# A minibinder interface on a peptidyl-prolyl cis-trans isomerase

A lone tryptophan, set in a glycine-rich loop, marks the edge of the site studied on this peptidyl-prolyl cis-trans isomerase. The starting design, an 83-residue minibinder, covered that loop and a neighbouring helix with its β-sheet and a helix of its own. All structures and binding outcomes described here came from computational prediction, and none was measured.

Target sequence: MYFKTTKGNFVLRLFGKEAPLHTINMVTLAKTGFYNGLIFHRVVPGFVVQGGDPRGDGWGTGGIVLPDELNTVQYKEGIVGMPLAGKDTGGCQFFITLSPQPRLDYKYTVFGEVNQGMSVIEKLEIGDSIIKTIVIE

Starting binder sequence: MKILESTVSRFFGDGKYRKEILRFDITGKRAKFQLFENGKQIGKAKYSEITDELKEEVIKLLLLVKSLNPYVSVLIKEVEDEQ

The two are predicted to dock like this:
């Protein structure tokens, strides 16, 4: 999945086998333009960048809530995970790790990884936006 | 022609009750989607070109999420064109 942002472009590879529902959800939302114009509302240096909330404050679900799809993929640098407010509360948001985060292992659904553009992700600041998403199948 | 709504209603981690509605109007060549919280539209409506394949993908996603999660309700309305 291709992201054009205000700091440049990056590519995510989604894990359709490990998290099929999370993958289908993000792909379908991206195809509808759901993510266009949404911001990275949370940037924690050395930890994660987080975005995809239409509210822009971290409390939005986007009107969809997914069951957890916990799996054995570990949180290294550039892993895509689902932010949670308790069991089975994942929705439209996502975070990307900026470094290995073993404390997150097996607690938050891993559903992708950065394929290209990790240097762009490292430059993201609060308020940077997703200009456009493009799904490449 | 269809209007789809996916609704999530529950207490969130900030202790506030929220009813979030994702509404897709897929009745034309352009999809319109809106997000509401407690009756108030959040952000601007967004538009995309839509194919019959994408329409089916959105419907399948919403029905699958409904079947797997008790916090989600889905409404599909058939809407006829008005002349």
């Amino acid at each position: 999945m291709y992201f054009k942002t205000t700091k440049g472009n990056f590519v995510l590879r989604l894990f359709g086998k490990e998290a099929p529902l999370h993958t289908i959800n993000m792909v379908t939302l991206a195809k509808t333009g759901f993510y266009n114009g949404l911001i990275f509302h949370r940037v924690v240096p050395g930890f994660v960048v987080q975005g995809g909330d239409p509210r822009g404050d971290g409390w939005g679900t986007g009107g969809i809530v997914l069951p957890d799809e916990l799996n054995t993929v570990q949180y290294k640098e550039g892993i895509v995970g689902m932010p949670l407010a308790g069991k089975d509360t994942g929705g439209c948001q996502f975070f990307i790790t900026l470094s290995p985060q073993p404390r997150l292992d097996y607690k938050y659904t891993v559903f992708g990884e950065v394929n290209q553009g990790m240097s762009v992700i490292e430059k993201l600041e609060i308020g940077d936006s997703i200009i456009k998403t493009i799904v490449i199948e | 022609m269809k209007i789809l709504e996916s609704t999530v209603s529950r207490f969130f981690g900030d202790g506030k009750y929220r009813k979030e509605i994702l509404r897709f109007d897929i009745t034309g060549k352009r999809a319109k989607f809106q997000l509401f919280e407690n009756g108030k539209q959040i952000g601007k409506a967004k538009y995309s070109e839509i194919t019959d394949e994408l329409k089916e993908e959105v419907i399948k996603l919403l029905l699958l999420v409904k079947s797997l999660n008790p916090y989600v309700s889905v409404l599909i309305k058939e809407v006829e064109d008005e002349q």

Each mutant was made from the best design so far and compared with it. Residues belong to the binder unless identified as the target's.

## The sheet and helix facing the target

Mutant 1 combined Glu20→Tyr, Lys32→Glu and Glu57→Lys. Glu20, on strand 2, had lain against target Gly60 and hydrogen-bonded to the backbone and side chain of target Thr61. Glu57, on the helix, had formed a salt bridge with target Lys31, while Lys32, on strand 3, had no regular partner. The mutant came out far behind in the prediction and could not be placed reliably. Lost hydrogen bonds and charge repulsion were both plausible causes.

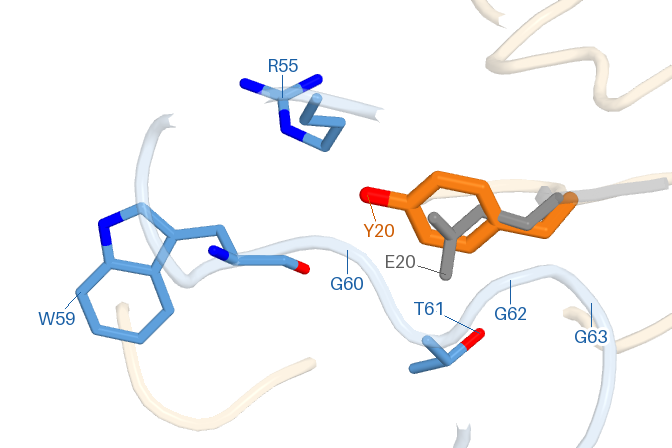
Glu20→Tyr overlaid on the earlier design's pose near target Gly60 and Thr61, with the old side chain gray, the new one orange and target residues blue. Only one of the repeated predictions is pictured each time, with dashes for its possible hydrogen bonds; only those that persist from model to model count as bonds in the text.

Mutant 2 carried Arg10→Ala on strand 1 and Glu57→Met and Val58→Gln on the helix. Arg10 had lacked a consistent contact, Glu57 had paired with target Lys31, and Val58 had rested on target Thr28. The combination was computed to be unfavorable, and its position was uncertain. Removing the salt bridge or putting an amide in a nonpolar contact may have contributed.

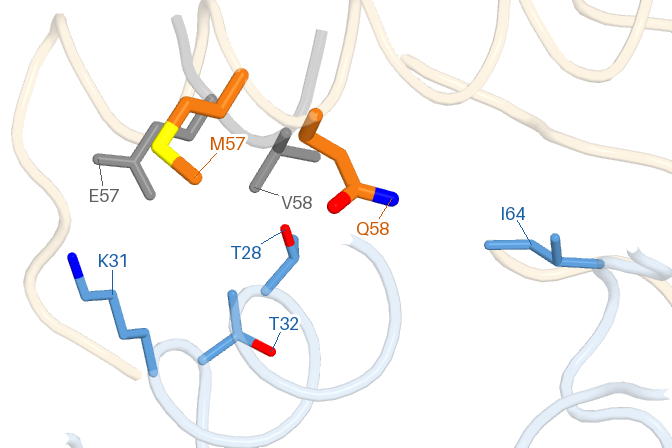
Val58→Gln and Glu57→Met beside target Thr28, Lys31 and Thr32.

In mutant 3, Glu20→Leu alone replaced the hydrogen-bonding partner of target Thr61. It scored below the starting design, which remained the best so far. No dependable complex emerged, but leucine's side chain cannot form hydrogen bonds, suggesting that this loop preferred a polar partner.

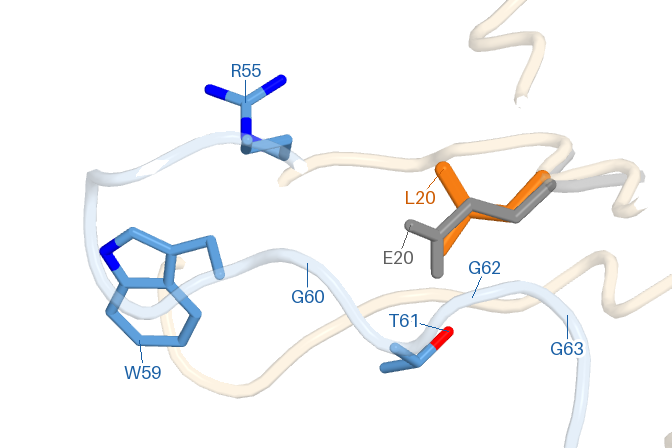
Glu20→Leu beside target Gly60 and Thr61.

Mutant 4 joined Ser6→Thr on strand 1 with Phe33→Ile and Leu35→Ala on strand 3. Ser6 had hydrogen-bonded to the backbone of target Gly63, Phe33 had touched target Thr32 and Phe34, and Leu35 had met target Pro54 and Gly62. This mutant came out ahead in the prediction, and all three replacements were carried forward. Thr6 kept the hydrogen bond, Ile33 stayed on target Thr32, and Ala35 on target Pro54. Ile42 and Lys46 gained contact with target Pro54 and Gly33, respectively, while Val8 and Leu62 left target Ile64. Smaller side chains on strand 3 may have let that side of the sheet settle closer.

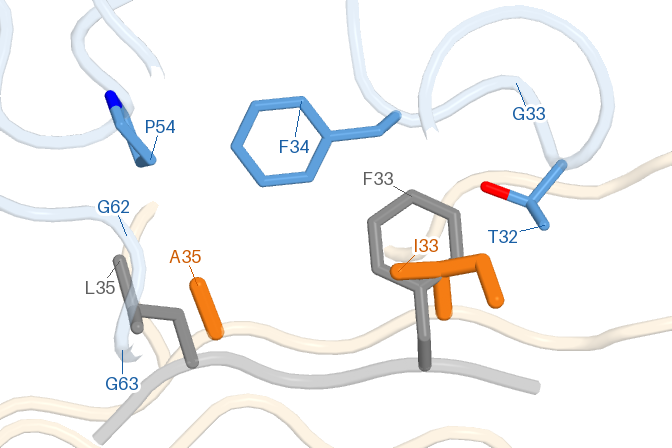
Leu35→Ala and Phe33→Ile with target Thr32, Phe34 and Pro54.

## The margins of the interface

Mutant 5 introduced Ile42→Phe in a loop, Lys46→Met on strand 4 and Leu68→Trp on the helix. Ile42 had touched target Pro54 and Arg55, and Leu68 target Leu21 and Pro67. Lys46 had run along target Gly33, Phe34 and Asn36, hydrogen-bonding to the asparagine's backbone. The set was expected to reduce affinity greatly and gave no reliable arrangement. The aromatic rings may have been too bulky, and methionine could not supply the hydrogen bond.

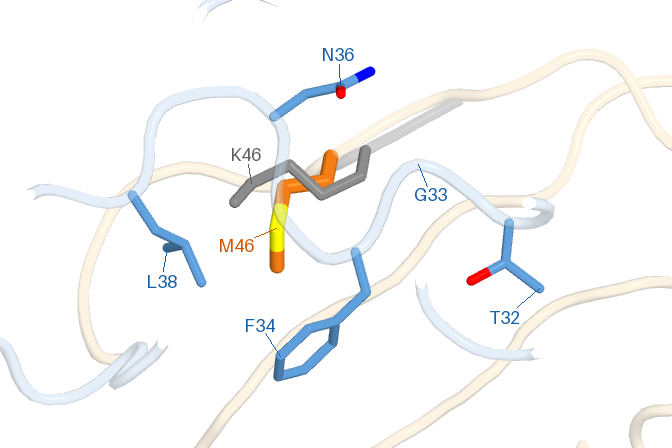
Lys46→Met near target Gly33, Phe34 and Asn36.

Mutant 6 made the single replacement Thr6→Tyr, where threonine had hydrogen-bonded to the backbone of target Gly63. It scored far below the best design so far, with its orientation unresolved. Glycine lets another chain approach closely, and there was probably no room for a ring.

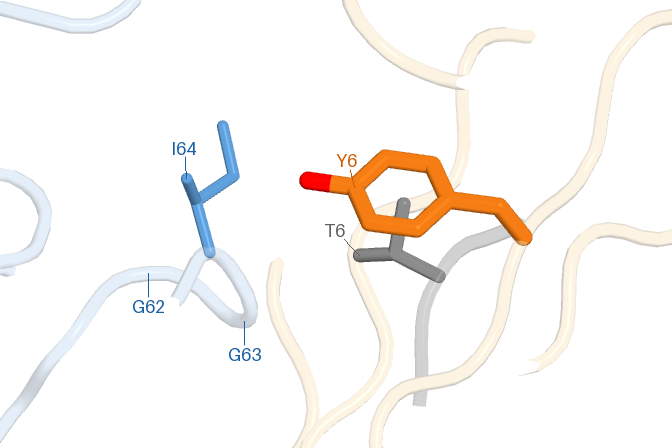
Thr6→Tyr beside target Gly62, Gly63 and Ile64.

Mutant 7 paired Glu20→Thr, at the contact with target Gly60 and Thr61, with Lys46→Arg, at the backbone hydrogen bond to target Asn36. The pair was computed to be unfavorable. Thr20 still bonded to the side chain of target Thr61 but no longer to its backbone, perhaps for lack of reach. Arg46 bonded instead to the backbone of target Phe34 and touched target Leu38. Either shift could have been responsible.

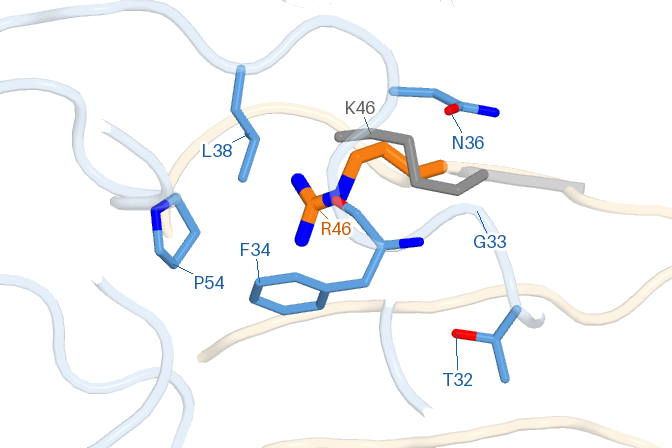
Lys46→Arg with target Phe34, Asn36 and Leu38.

Mutant 8 comprised Thr6→Tyr, Gly13→Met and Glu57→Gln. Thr6 had bonded to target Gly63, the loop residue Gly13 had grazed target Trp59, and Glu57 had paired with target Lys31. In the prediction it fell far behind and had no well-defined placement. Tyr6 had produced a large loss by itself, so little could be inferred about the other replacements.

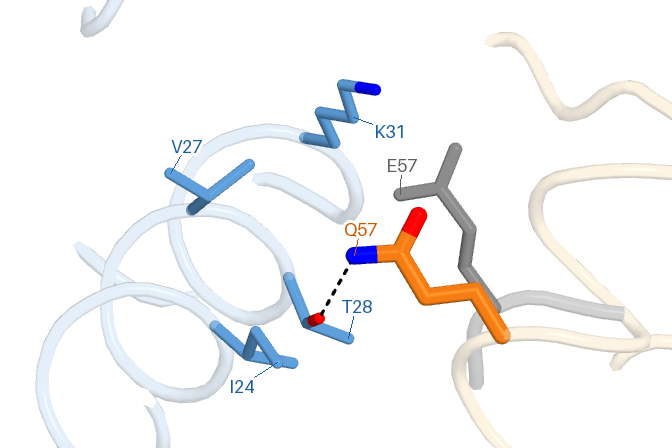
Glu57→Gln near target Thr28 and Lys31.

## The sheet across the glycine-rich loop

Mutant 9 combined Gly13→Leu, at the fringe of target Trp59, with Leu22→Asn on strand 2, where leucine had nestled against target Phe34 and Ile64. A large reduction in affinity was expected, and the modelled complex was unreliable. A polar amide probably suited that hydrophobic patch poorly, although losing a flexible loop glycine may also have mattered.

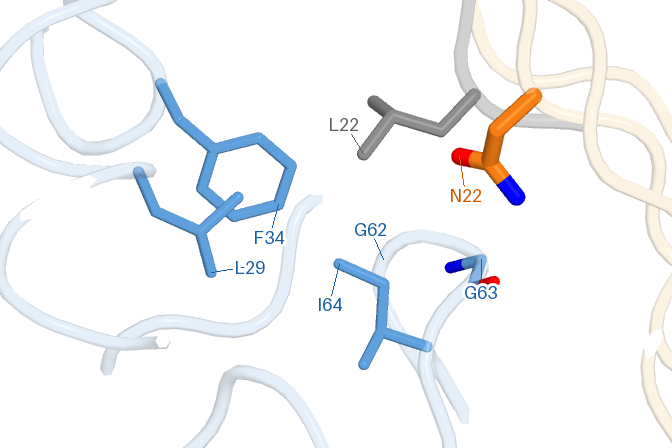
Leu22→Asn facing target Phe34 and Ile64.

Mutant 10 carried Leu22→Tyr at the same patch and Glu37→Tyr on strand 3, where glutamate had formed a salt bridge with target Arg55. It scored far below the best design so far and yielded no trustworthy contacts. Tyr22 may have crowded the patch, while Tyr37 lacked the charge to pair with arginine.

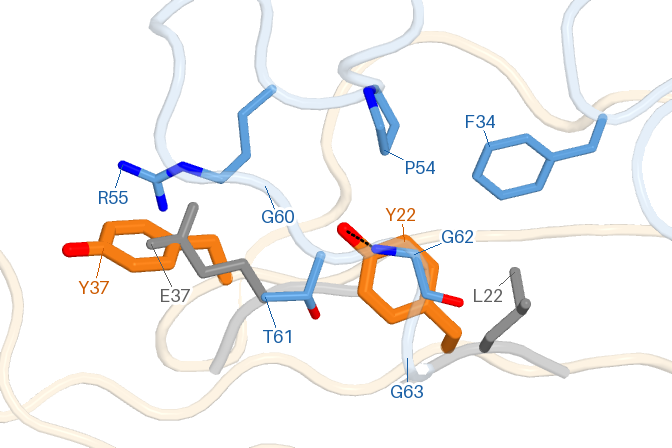
Leu22→Tyr and Glu37→Tyr with target Phe34, Pro54 and Arg55.

Mutant 11 consisted of Thr6→Ser, returning the starting residue to the hydrogen bond with target Gly63. The replacement was computed to be favorable and was kept. Ser6 preserved the bond, and Val8 regained target Ile64. Serine thus outranked threonine, which had outranked tyrosine, as would be expected in a cramped position. This also suggested that the gain in mutant 4 had come from strand 3.

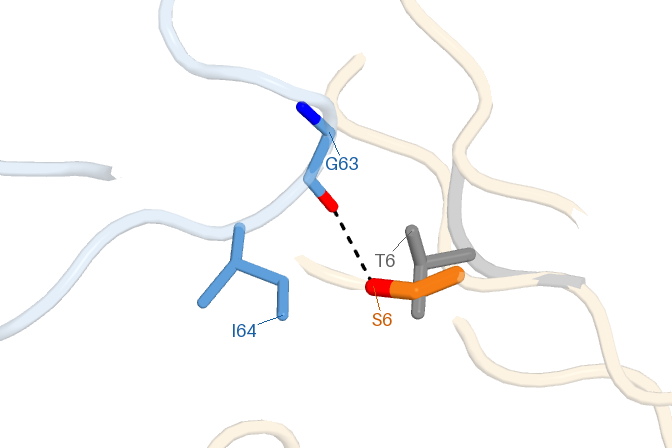
Thr6→Ser beside target Gly63 and Ile64.

Mutant 12 introduced Ala35→Asn, where alanine had touched target Pro54, and Lys77→Arg on strand 5, where lysine had no lasting contact. It came out ahead in the prediction and became the best design so far. Asn35 stayed on target Pro54 and added a hydrogen bond to the backbone of target Gly62. Leu22 gained target Gly63, while Lys46 lost its hold on target Asn36. Because Arg77 remained unengaged, the new bond was the likelier explanation, though neither replacement was tested alone.

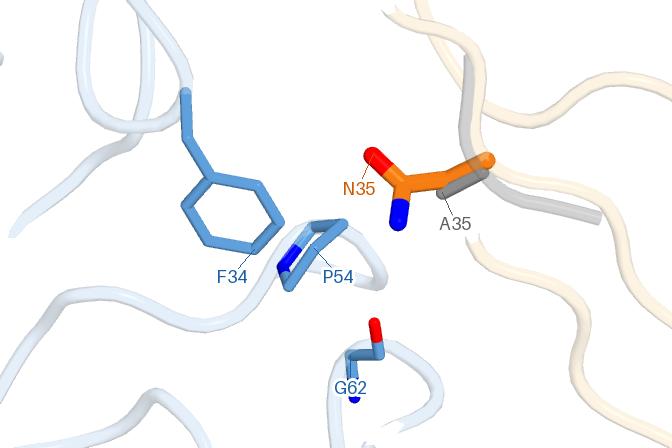
Ala35→Asn with target Phe34, Pro54 and Gly62.

## The end of the target helix and the adjoining loops

Mutant 13 brought together Lys2→Leu, Ala31→Leu and Ser48→Asn, on strands 1, 3 and 4. Only Ser48 had consistently met the target, touching target Thr32 and hydrogen-bonding to its backbone. The set was expected to enhance affinity and was carried forward. Asn48 maintained those interactions, Leu31 reached target Thr32, and Leu2 found no partner. Ile33 gained target Phe34, Phe12 moved from target Trp59 to target Thr61, and Lys46 left target Gly33. Fuller packing around the end of the target helix may have accounted for the gain.

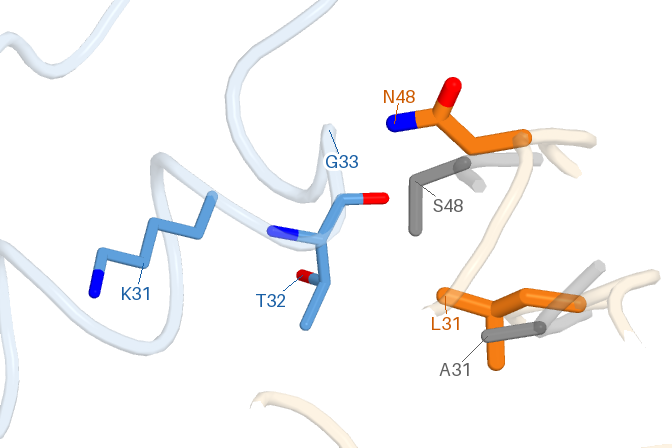
Ser48→Asn and Ala31→Leu around target Lys31, Thr32 and Gly33.

Mutant 14 contained Glu20→Asp, Leu31→Lys and, on the helix, Leu54→Glu. Glu20 had bonded to target Thr61, both leucines had touched target Thr32, and Leu54 had also met target Lys31. The combination was computed to be strongly unfavorable. Yet Asp20 kept the hydrogen bonds and added a salt bridge to target Arg55, binder Lys31 bonded to the backbone of target Thr32, and Glu54 retained its neighbours. These contacts did not explain the result. The cost may have lain in burying charges, or in Leu22 parting from target Phe34 and Gly63.

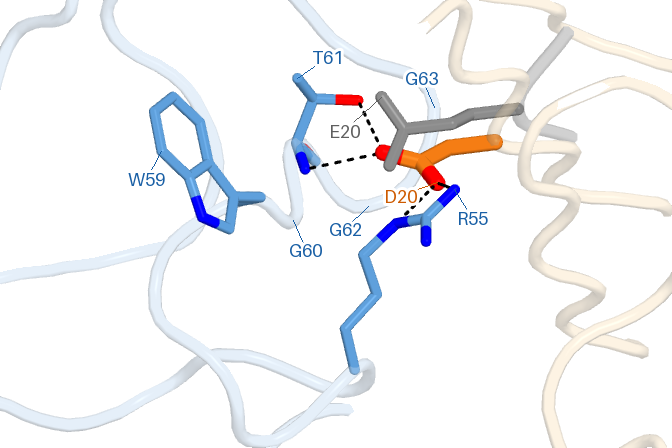
Glu20→Asp near target Arg55, Gly60 and Thr61.

Mutant 15 combined Glu20→Leu, Lys46→Ile and Val58→Ser. Glu20 had engaged target Gly60 and Thr61, Lys46 had by then lain along target Phe34, Asn36 and Leu38, and Val58 had covered target Thr28. It scored below the best design so far. Leu20 touched target Thr61 without hydrogen bonding, Ile46 reached only target Phe34, and Ser58 merely brushed the target helix. Asn35 also lost its bond to target Gly62, so several losses probably added up.

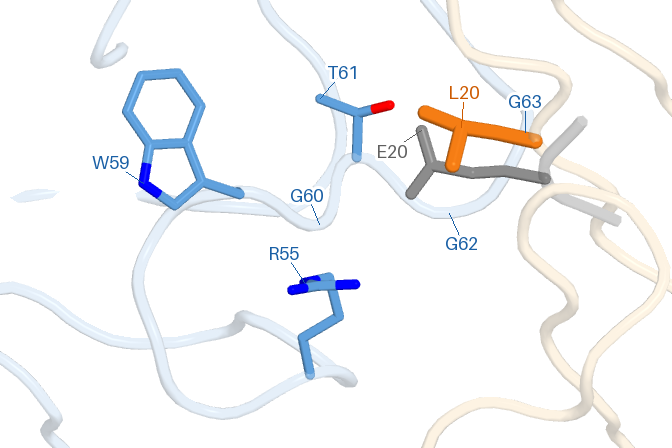
Glu20→Leu alongside target Gly60, Thr61 and Gly62.

In mutant 16, Arg10→Pro replaced a strand 1 residue that had come to rest on target Thr89. The prediction was essentially unchanged, and the replacement was not retained. Pro10 had no persistent contact and Leu68 left target Leu21, suggesting that these peripheral interactions contributed little.

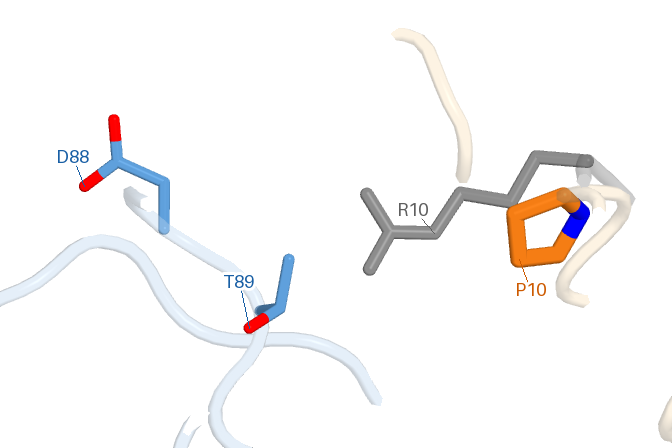
Arg10→Pro near target Asp88 and Thr89.

Mutant 17 carried Leu22→Ser, Phe24→Leu and Ile42→Asp. Leu22 had contacted target Phe34, Gly63 and Ile64, its strand neighbour Phe24 target Thr32, and Ile42 target Pro54 and Arg55. It came out far behind in the prediction and could not be positioned with confidence. Each replacement removed nonpolar surface, a likely shared cause.

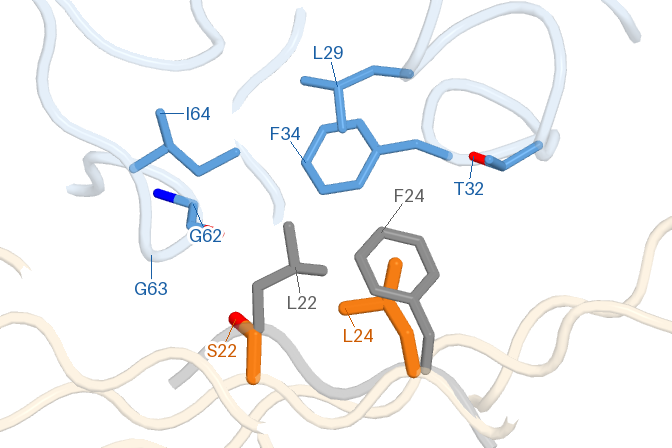
Leu22→Ser and Phe24→Leu overlaid on the earlier design's pose near target Thr32, Phe34 and Ile64.

## The interface as a whole

Mutant 13 was the best design overall, scoring far above the start with a confidently predicted interface. It had accumulated Lys2→Leu, Ala31→Leu, Phe33→Ile, Leu35→Asn, Ser48→Asn and Lys77→Arg.

Final binder sequence: MLILESTVSRFFGDGKYRKEILRFDITGKRLKIQNFENGKQIGKAKYNEITDELKEEVIKLLLLVKSLNPYVSVLIREVEDEQ

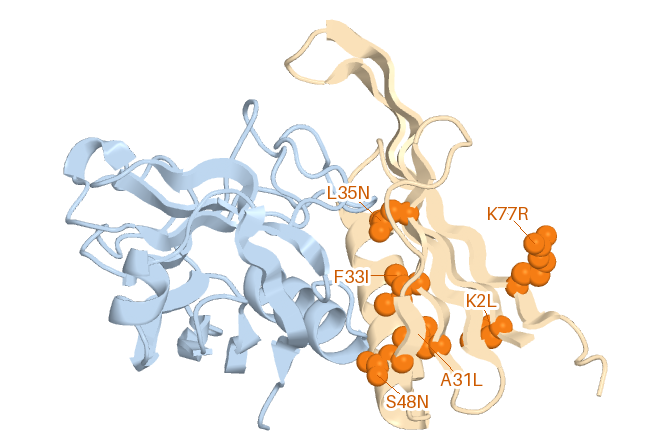
The final complex, with the target pale blue, the binder pale orange and side chains that differ from the start as orange spheres.

Along the target's glycine-rich loop, the predictions favored polar side chains sized to reach its backbone: serine at binder position 6, glutamate at 20 and asparagine at 35. Single replacements supported the first two, whereas the remaining preferences rested on combined changes. Beside that loop they favored nonpolar packing, with Leu22 against target Phe34 and Ile64, Ile42 on target Pro54, Val58 on target Thr28, and Phe24, Leu31, Ile33 and Leu54 around target Thr32, whose backbone was met by Asn48. Glu37 and Glu57 complemented target Arg55 and Lys31, and Lys46 spanned the margin. The predictions argued against bulk at position 6, leucine at 20, polar or bulky residues at 22, removal of the salt bridges, and new charges within the nonpolar contacts.